# Reading an antibody interface on an ASCH domain-containing protein

The starting design is an antibody Fv, a paired heavy chain (HC) and light chain (LC), modelled against an ASCH domain-containing protein. Every structure and every effect on binding described here is computed, not measured.

Target sequence: MVAYSFHEQFADAITSGTKSQTVRVYRRRNPRIGEKLQLFTNLRRRTCRKLLVKDTICTLVDEIEIEISSAISAKIASIVINGIPLSKKEIDDFAHADGFKNGPLGWTAVHAMGSFFKRHHGFGTFHGVVIHWRLSEPLEAAE

Starting design: VH: EVQLVESGGGLVQPGGSLRLSCAASGFTLGDYQMSWVRQAPGKGPEWVANINSDGSLTHYVDSVKGRFTISRDNAKNSLYLQMNSLRAEDTAVYYCARTSYPERAFAYWGQGTLVTVSS VL: DIQMTQSPSSLSASVGDRVTVTCRASEFIGAYLNWYQQKPGKAPKVLIYAALKLHSGVPSRFSGSGSGTDFTLTISSLQPEDFATYYCQQYNKFPWTFGQGTKLEIK

Predicted structure:
Amino acid sequence: MVAYSFHEQFADAITSGTKSQTVRVYRRRNPRIGEKLQLFTNLRRRTCRKLLVKDTICTLVDEIEIEISSAISAKIASIVINGIPLSKKEIDDFAHADGFKNGPLGWTAVHAMGSFFKRHHGFGTFHGVVIHWRLSEPLEAAE
Amino acid sequence: EVQLVESGGGLVQPGGSLRLSCAASGFTLGDYQMSWVRQAPGKGPEWVANINSDGSLTHYVDSVKGRFTISRDNAKNSLYLQMNSLRAEDTAVYYCARTSYPERAFAYWGQGTLVTVSS
Amino acid sequence: DIQMTQSPSSLSASVGDRVTVTCRASEFIGAYLNWYQQKPGKAPKVLIYAALKLHSGVPSRFSGSGSGTDFTLTISSLQPEDFATYYCQQYNKFPWTFGQGTKLEIK
Repeated sequence: MVAYSFHEQFADAITSGTKSQTVRVYRRRNPRIGEKLQLFTNLRRRTCRKLLVKDTICTLVDEIEIEISSAISAKIASIVINGIPLSKKEIDDFAHADGFKNGPLGWTAVHAMGSFFKRHHGFGTFHGVVIHWRLSEPLEAAE
Repeated sequence: EVQLVESGGGLVQPGGSLRLSCAASGFTLGDYQMSWVRQAPGKGPEWVANINSDGSLTHYVDSVKGRFTISRDNAKNSLYLQMNSLRAEDTAVYYCARTSYPERAFAYWGQGTLVTVSS
Repeated sequence: DIQMTQSPSSLSASVGDRVTVTCRASEFIGAYLNWYQQKPGKAPKVLIYAALKLHSGVPSRFSGSGSGTDFTLTISSLQPEDFATYYCQQYNKFPWTFGQGTKLEIK
């Protein structure tokens, strides 16, 4: 069982089901497919809150590289998943699936993601994983 | 409405060449990676080739390497397969198919075009 | 290349039956597996992607399970429109490969 903490900005997307993935640094042990996950906000704080009541099951772990360009602050120059580059449209779709949203005055989900990753990981190439989940279903009753 | 329409199939002798085309409509081809998948009569599908969204990366099944070339013209919203040095075992219905992250599945297929390689 | 082996090659079943089809990969492929349905004269149609996930518009009677090397497609209550050939396909690495198929016939 693996626990993940999320910034509060993602809580509504996780509880609504519009976000069912997270990008994380490469760890000694990533979750295995089928392993239970626990999703929190404010982990290790008094305001810690579990985001989903039902068990959350890891369904897939992708390898990801994200290049943050220093030429334009917080610009995502590329995303590569399992060795395959994403198109511009796929990068936008990824940012939305990861819980980023378009904002005012032409600010896009991709801009928001780039800013978030620069703030937390800096310029250059981020190497990590994309951990996907689904809600567990009730076990089908034996006969 | 997403549509893929293959053309250019036909009867050809061993050693001959054909060029298959796939016309895309209802979406921008340049936003997606594309594959050719073939299916011989009575057999399951066989993936043949893949090309990423800008054409910079291609992959082929070993049996067609050096003989087939996948290409795209995103301005014309079209995908191509140049098939040279055709062999009888290349006889199949050829489909173009679209994939994208996150599904990584062939969710959209054309109707196919038949290539028959026979004397 | 990763070889995909399906079992059984064919089966007969009645409307309302629970049906399972298995797929085995020759090496570890994680969950990078799709399931397709194909009817005569038509292109394959995706049912399941990432081993477990139901594609949009696919009836909930279809489900996928498994990871690693062993995978199963289940139809919980067979309907008349489900008579078709079913294929698994791995996308863990190139070349992407399909199983040989399982033909499902009405009894």

Numbering runs sequentially along each chain, without an antibody numbering scheme. Binder residues carry HC or LC, and all others belong to the target.

HC Y101, in CDR-H3, lies against a hydrophobic patch formed by I81, L86 and F94, while CDR-H1 meets loop residue S87 and helix residue K89. The light chain covers the strand from T59 to D62, mainly through LC Y32 and LC L52, and reaches the loop residues I33 and I84. Each mutant is built on the baseline, the best design so far, and compared with it.

## 1. HC S100Y/Y101E and LC Y32G

In CDR-H3, HC S100 grazes E90, while HC Y101 rests on the hydrophobic patch and makes a backbone hydrogen bond to E90. LC Y32, in CDR-L1, leans on L60 and hydrogen-bonds to D62, N82 and the V61 backbone. What is the predicted binding outcome of these substitutions?

Result: a large reduction, and the baseline stays. The mutant has no reliable pose. Putting a charge on a greasy patch and deleting a well-connected ring could each be costly, but their effects cannot be separated here.

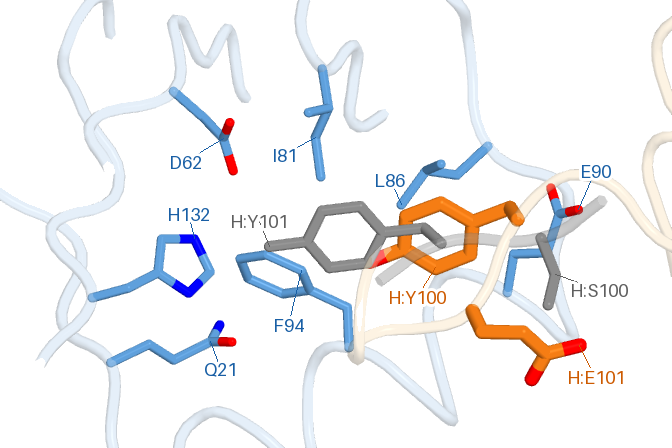
HC Y101E and S100Y near target I81, L86, E90 and F94, with old side chains gray, new ones orange and target residues blue. Each close-up shows one of several predicted models, with close polar atoms joined by dashes; only those that persist from model to model count as bonds in the text.

## 2. HC S53D

HC S53, in CDR-H2, only brushes S87. Would HC S53D be predicted to bind more weakly than the baseline, or more strongly?

Result: more weakly, most likely, so it is dropped. The aspartate sits against S87 and hydrogen-bonds to the K88 backbone. HC Q33 and HC L57 also pick up P85, and HC Y101 settles against E90. These added contacts do not explain the decline, though partly burying a carboxylate may cost more than they return.

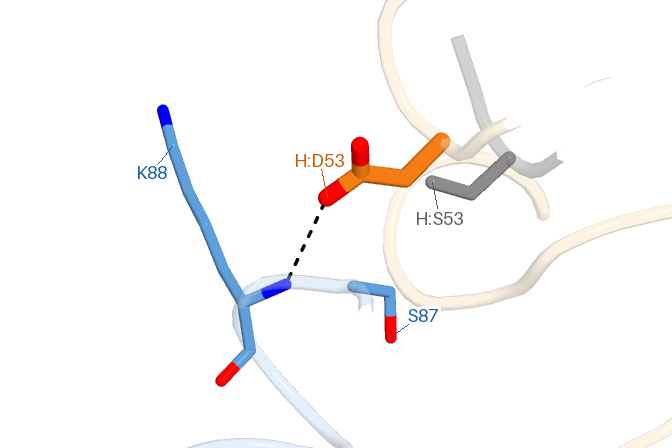
HC S53D beside target S87 and K88.

## 3. LC Y32M

LC Y32 sets its ring on L60 and hydrogen-bonds to V61, D62 and N82. A quick check on LC Y32M: gain, loss or wash?

Result: a large predicted loss, leaving the baseline unchanged. No dependable pose emerges. Methionine is bulky and hydrophobic but has neither a flat ring nor a side-chain hydrogen-bond donor, which suggests that bulk alone is insufficient here.

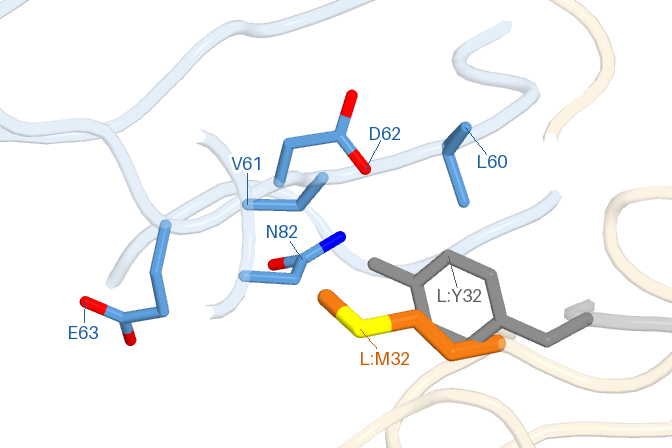
LC Y32M with target L60, V61, D62, E63 and N82.

## 4. HC G30N/R104H and LC G30R

All three positions make only glancing contact: HC G30 (CDR-H1) with S87, HC R104 (CDR-H3) with I81, I84 and L86, and LC G30 (CDR-L1) with I33. Binding-wise, keep or toss?

Result: toss, as predicted binding worsens. HC N30 still skims S87, HC H104 skims only I84, and LC R30 hovers near V61, E63 and N82. HC S53 now rests on S87. None of the new side chains gains a firm hold, and replacing glycines may strain the loops, but no single substitution can be blamed.

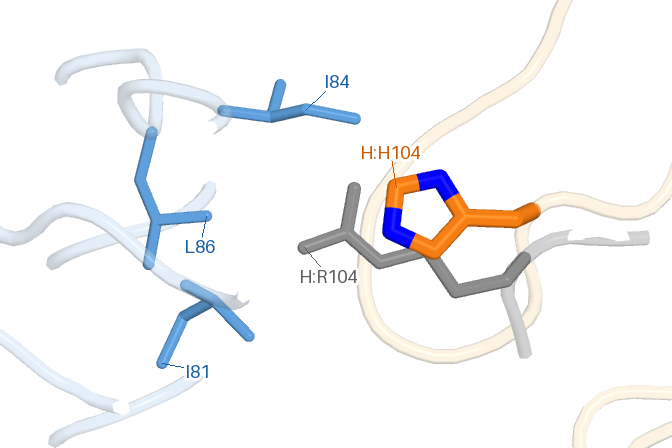
HC R104H next to target I81, I84 and L86.

## 5. LC K53T

LC K53, in CDR-L2, lies at the rim in faint contact with T59 and H132. What is the expected binding outcome of LC K53T?

Result: probably improved binding, and this mutant becomes the baseline. The threonine makes no lasting contact with the target, so direct contacts do not account for the gain. Perhaps it helps to remove a long, flexible, charged side chain that has no good partner.

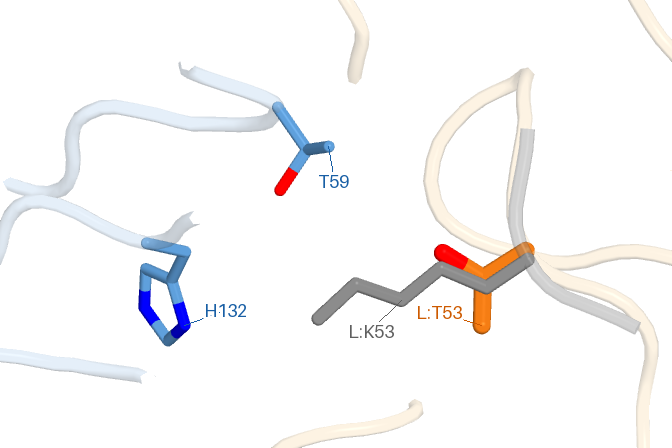
LC K53T near target T59 and H132.

## 6. HC Q33T and LC T53F/F94Y

HC Q33, in CDR-H1, grazes I84, and LC F94, in CDR-L3, presses against that same residue. LC T53 stays largely clear of the target. Is this set affinity-enhancing, affinity-reducing or affinity-neutral?

Result: strongly affinity-reducing in the prediction, so it is discarded. The complex cannot be placed with confidence. Disturbing the residues around I84 might be responsible, as might crowding the rim with a phenylalanine.

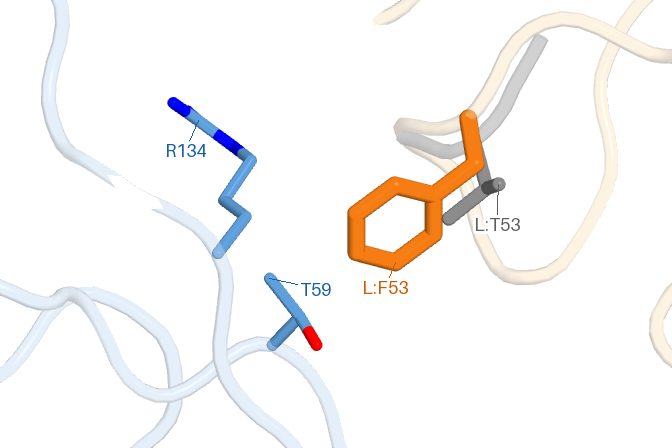
LC T53F laid onto the earlier design's pose, with target T59 and R134.

## 7. HC N52K/Y101N and LC F94L

HC N52, in CDR-H2, just reaches P85, and LC F94 covers I84. HC Y101 holds the hydrophobic patch and its backbone bond to E90, and in this baseline also hydrogen-bonds to H132. What binding outcome is predicted?

Result: a large reduction, and the baseline stands. No trustworthy pose is found. Two aromatic rings leave hydrophobic surfaces just as a charge arrives beside P85. Lost packing is a plausible cause, although no substitution is isolated.

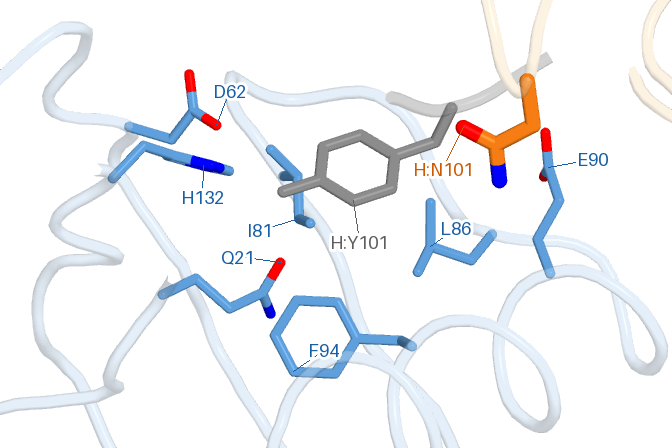
HC Y101N laid onto the earlier design's pose, among target residues including I81, L86, E90 and F94.

## 8. LC Y32D

LC Y32 still links L60 with V61, D62 and N82. Would LC Y32D be expected to bind more weakly or more strongly?

Result: much more weakly, most likely, and it is set aside. The mutant lacks a convincing pose. Aspartate gives up the ring and would bring a negative charge close to D62, where a hydrogen-bond donor seems a better match.

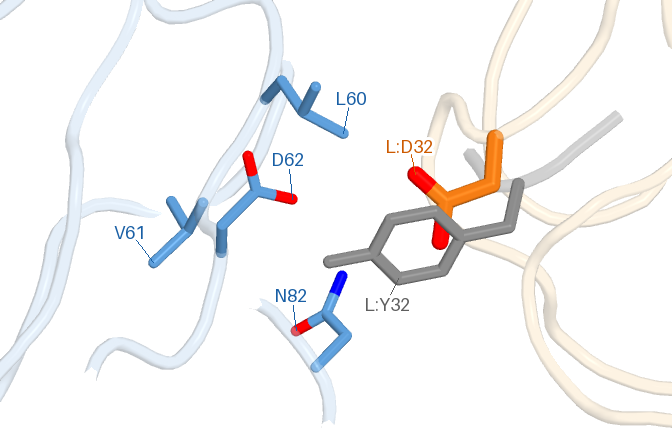
LC Y32D with target L60, V61, D62 and N82.

## 9. LC Y32T

Threonine, like the tyrosine that lies on L60 and bonds to V61, D62 and N82, carries a hydroxyl. Is LC Y32T a gain, a loss or a wash?

Result: a large predicted loss, so the tyrosine stays. Again the pose is uncertain. A hydroxyl on so short a side chain probably cannot reach these partners, pointing to a need for reach and shape as well as polarity.

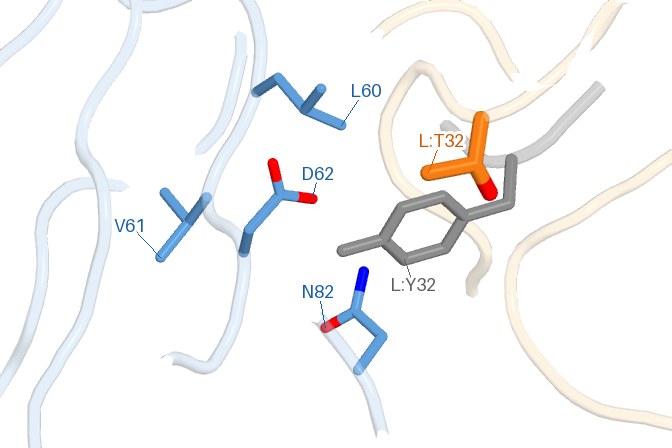
LC Y32T beside target L60, V61, D62 and N82.

## 10. HC D31Q

HC D31, in CDR-H1, makes a backbone hydrogen bond to S87 and lies against K89. Keep or toss HC D31Q?

Result: toss, because modelled binding worsens. Glutamine preserves both interactions, so the contacts alone give no explanation. The likely difference is charge: aspartate can attract the positive K89, whereas glutamine is neutral.

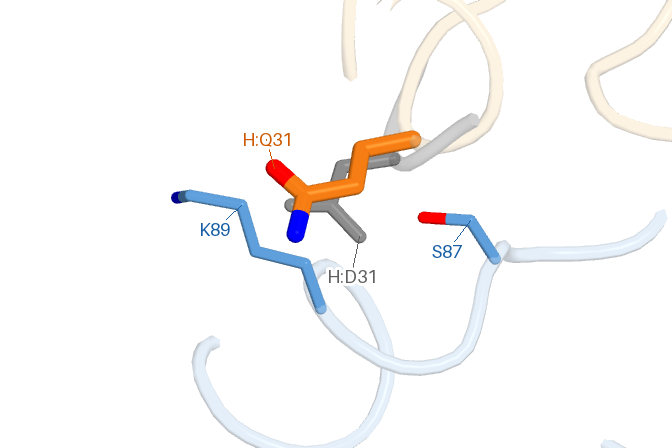
HC D31Q next to target S87 and K89.

## 11. HC S53F

In the current baseline, HC S53 rests against S87. What is the expected binding outcome of HC S53F?

Result: probably improved binding, making this the new baseline. The phenylalanine spreads across P85, L86 and S87. A broad nonpolar ring can cover this loop without the cost of stripping water from a charge, which may be why it fares better than aspartate.

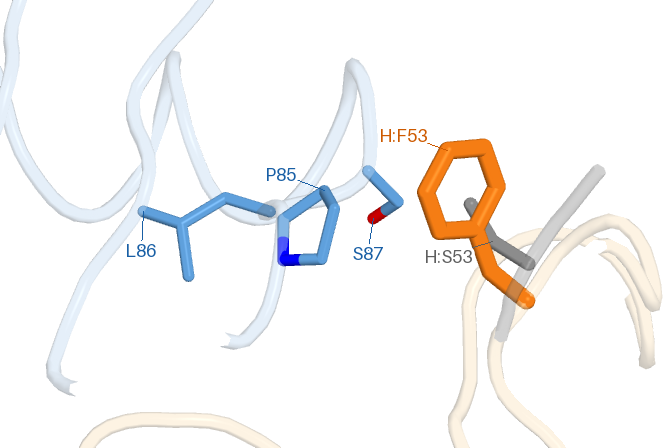
HC S53F with target P85, L86 and S87.

## 12. HC S100G/R104Y and LC Y32H

HC S100 grazes E90, and HC R104 now lies against I84. LC Y32 retains its contact with L60 and its bonds to V61, D62 and N82. Is this combination affinity-enhancing, affinity-reducing or affinity-neutral?

Result: predicted to be affinity-enhancing, and all three substitutions enter the baseline. LC H32 keeps only the hydrogen bond to D62. HC G100 still skims E90, and HC Y104 lightly meets I81 and L86. HC Q33 closes onto I84, while HC Y101 gains packing on E90 and D93 and loses its bond to H132.

Unlike the other replacements at LC 32, histidine remains both aromatic and a hydrogen-bond donor, which may be why it is tolerated. The CDR-H3 changes may let that loop settle against the helix. The credit, however, belongs to the set as a whole.

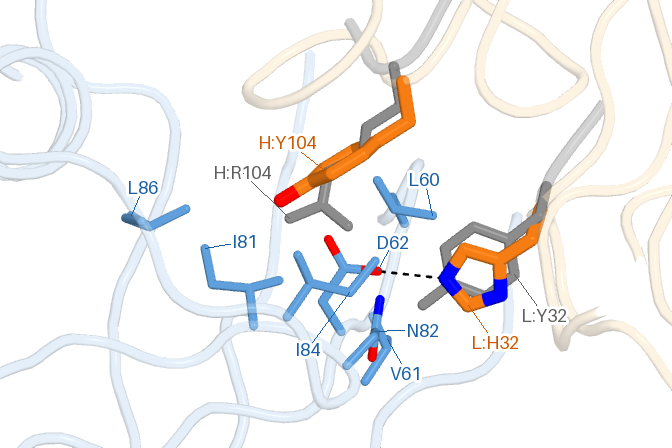
LC Y32H and HC R104Y with target L60, V61, D62, I81, N82, I84 and L86.

## 13. HC Y101H

HC Y101 now lies against I81, L86, E90, D93 and F94, with its backbone bond to E90 intact. What is the predicted binding outcome of HC Y101H?

Result: a large reduction, so the baseline is retained. Histidine keeps these contacts except for D93, and HC Y104 takes over from HC Q33 on I84. Such modest shifts hardly explain the size of the drop. The smaller, more polar ring probably fills the hydrophobic patch less well.

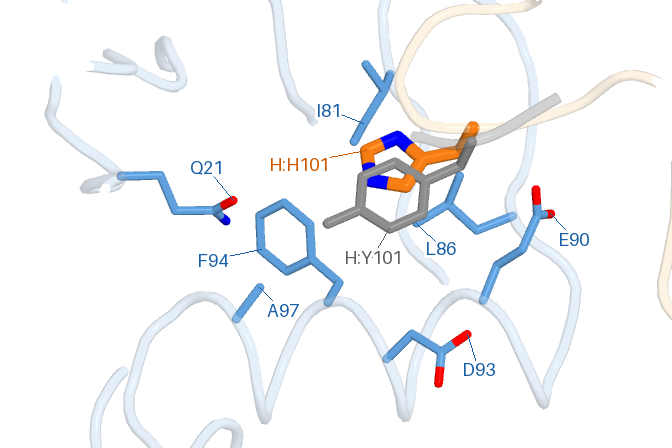
HC Y101H among target residues including I81, L86, E90, D93 and F94.

## 14. HC F53Q

HC F53 covers P85, L86 and S87. Would HC F53Q be predicted to bind more weakly than the baseline, or more strongly?

Result: far more weakly, most likely, and phenylalanine stays. No credible pose remains. Glutamine offers length but is flexible and polar. Together with the serine and aspartate results, this suggests that the loop prefers a flat hydrophobic face.

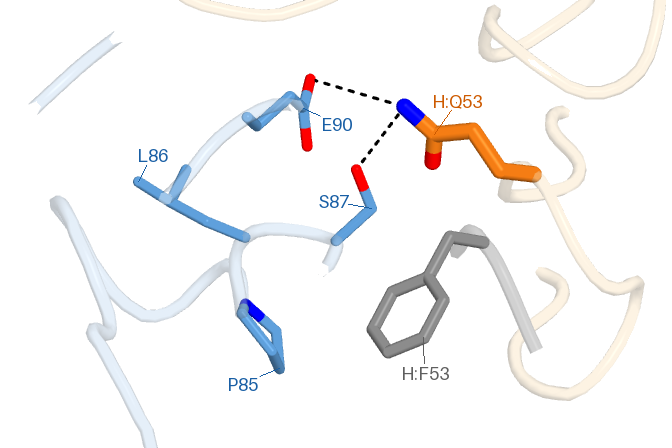
HC F53Q near target P85, L86, S87 and E90.

## The final design and what the target wants

The best design is mutant 12, carrying HC S53F/S100G/R104Y and LC Y32H/K53T. Its modelled interface is confident, and its predicted binding is far better than that of the starting design.

Final design: VH: EVQLVESGGGLVQPGGSLRLSCAASGFTLGDYQMSWVRQAPGKGPEWVANINFDGSLTHYVDSVKGRFTISRDNAKNSLYLQMNSLRAEDTAVYYCARTGYPEYAFAYWGQGTLVTVSS VL: DIQMTQSPSSLSASVGDRVTVTCRASEFIGAHLNWYQQKPGKAPKVLIYAALTLHSGVPSRFSGSGSGTDFTLTISSLQPEDFATYYCQQYNKFPWTFGQGTKLEIK

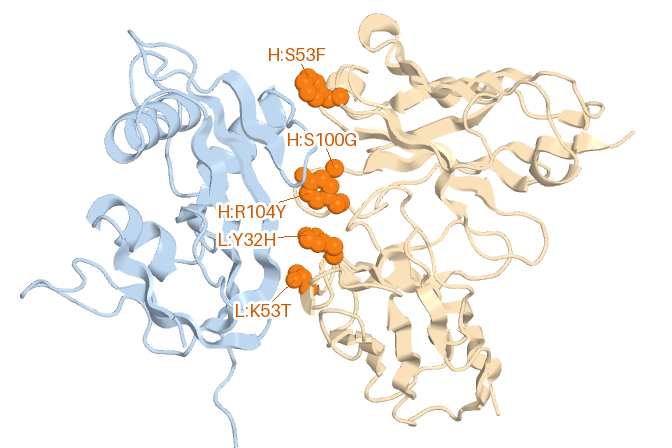
The whole final complex, with the target pale blue, the binder pale orange and side chains that differ from the start as orange spheres.

The predictions favor large aromatic side chains at two heavy-chain sites: tyrosine at HC 101, on I81, L86, F94 and the adjoining helix surface, and phenylalanine at HC 53, across P85 to S87. Near D62 they favor an aromatic hydrogen-bond donor at LC 32, either tyrosine or, alongside HC G100 and HC Y104, histidine. They also prefer aspartate to glutamine at HC 31, facing K89, and threonine to lysine at LC 53 on the rim.

Further packing comes from HC Y32 on K89, HC Q33 and LC F94 on I84, and LC A31, LC A50, LC L52 and LC S67 around I33, T59 and L60, although none of these is tested alone.

The predictions argue against smaller, more polar residues at HC 101, aspartate or glutamine at HC 53, and non-aromatic residues at LC 32. Adding or preserving contacts is not enough when the side chain's chemistry suits the surface poorly.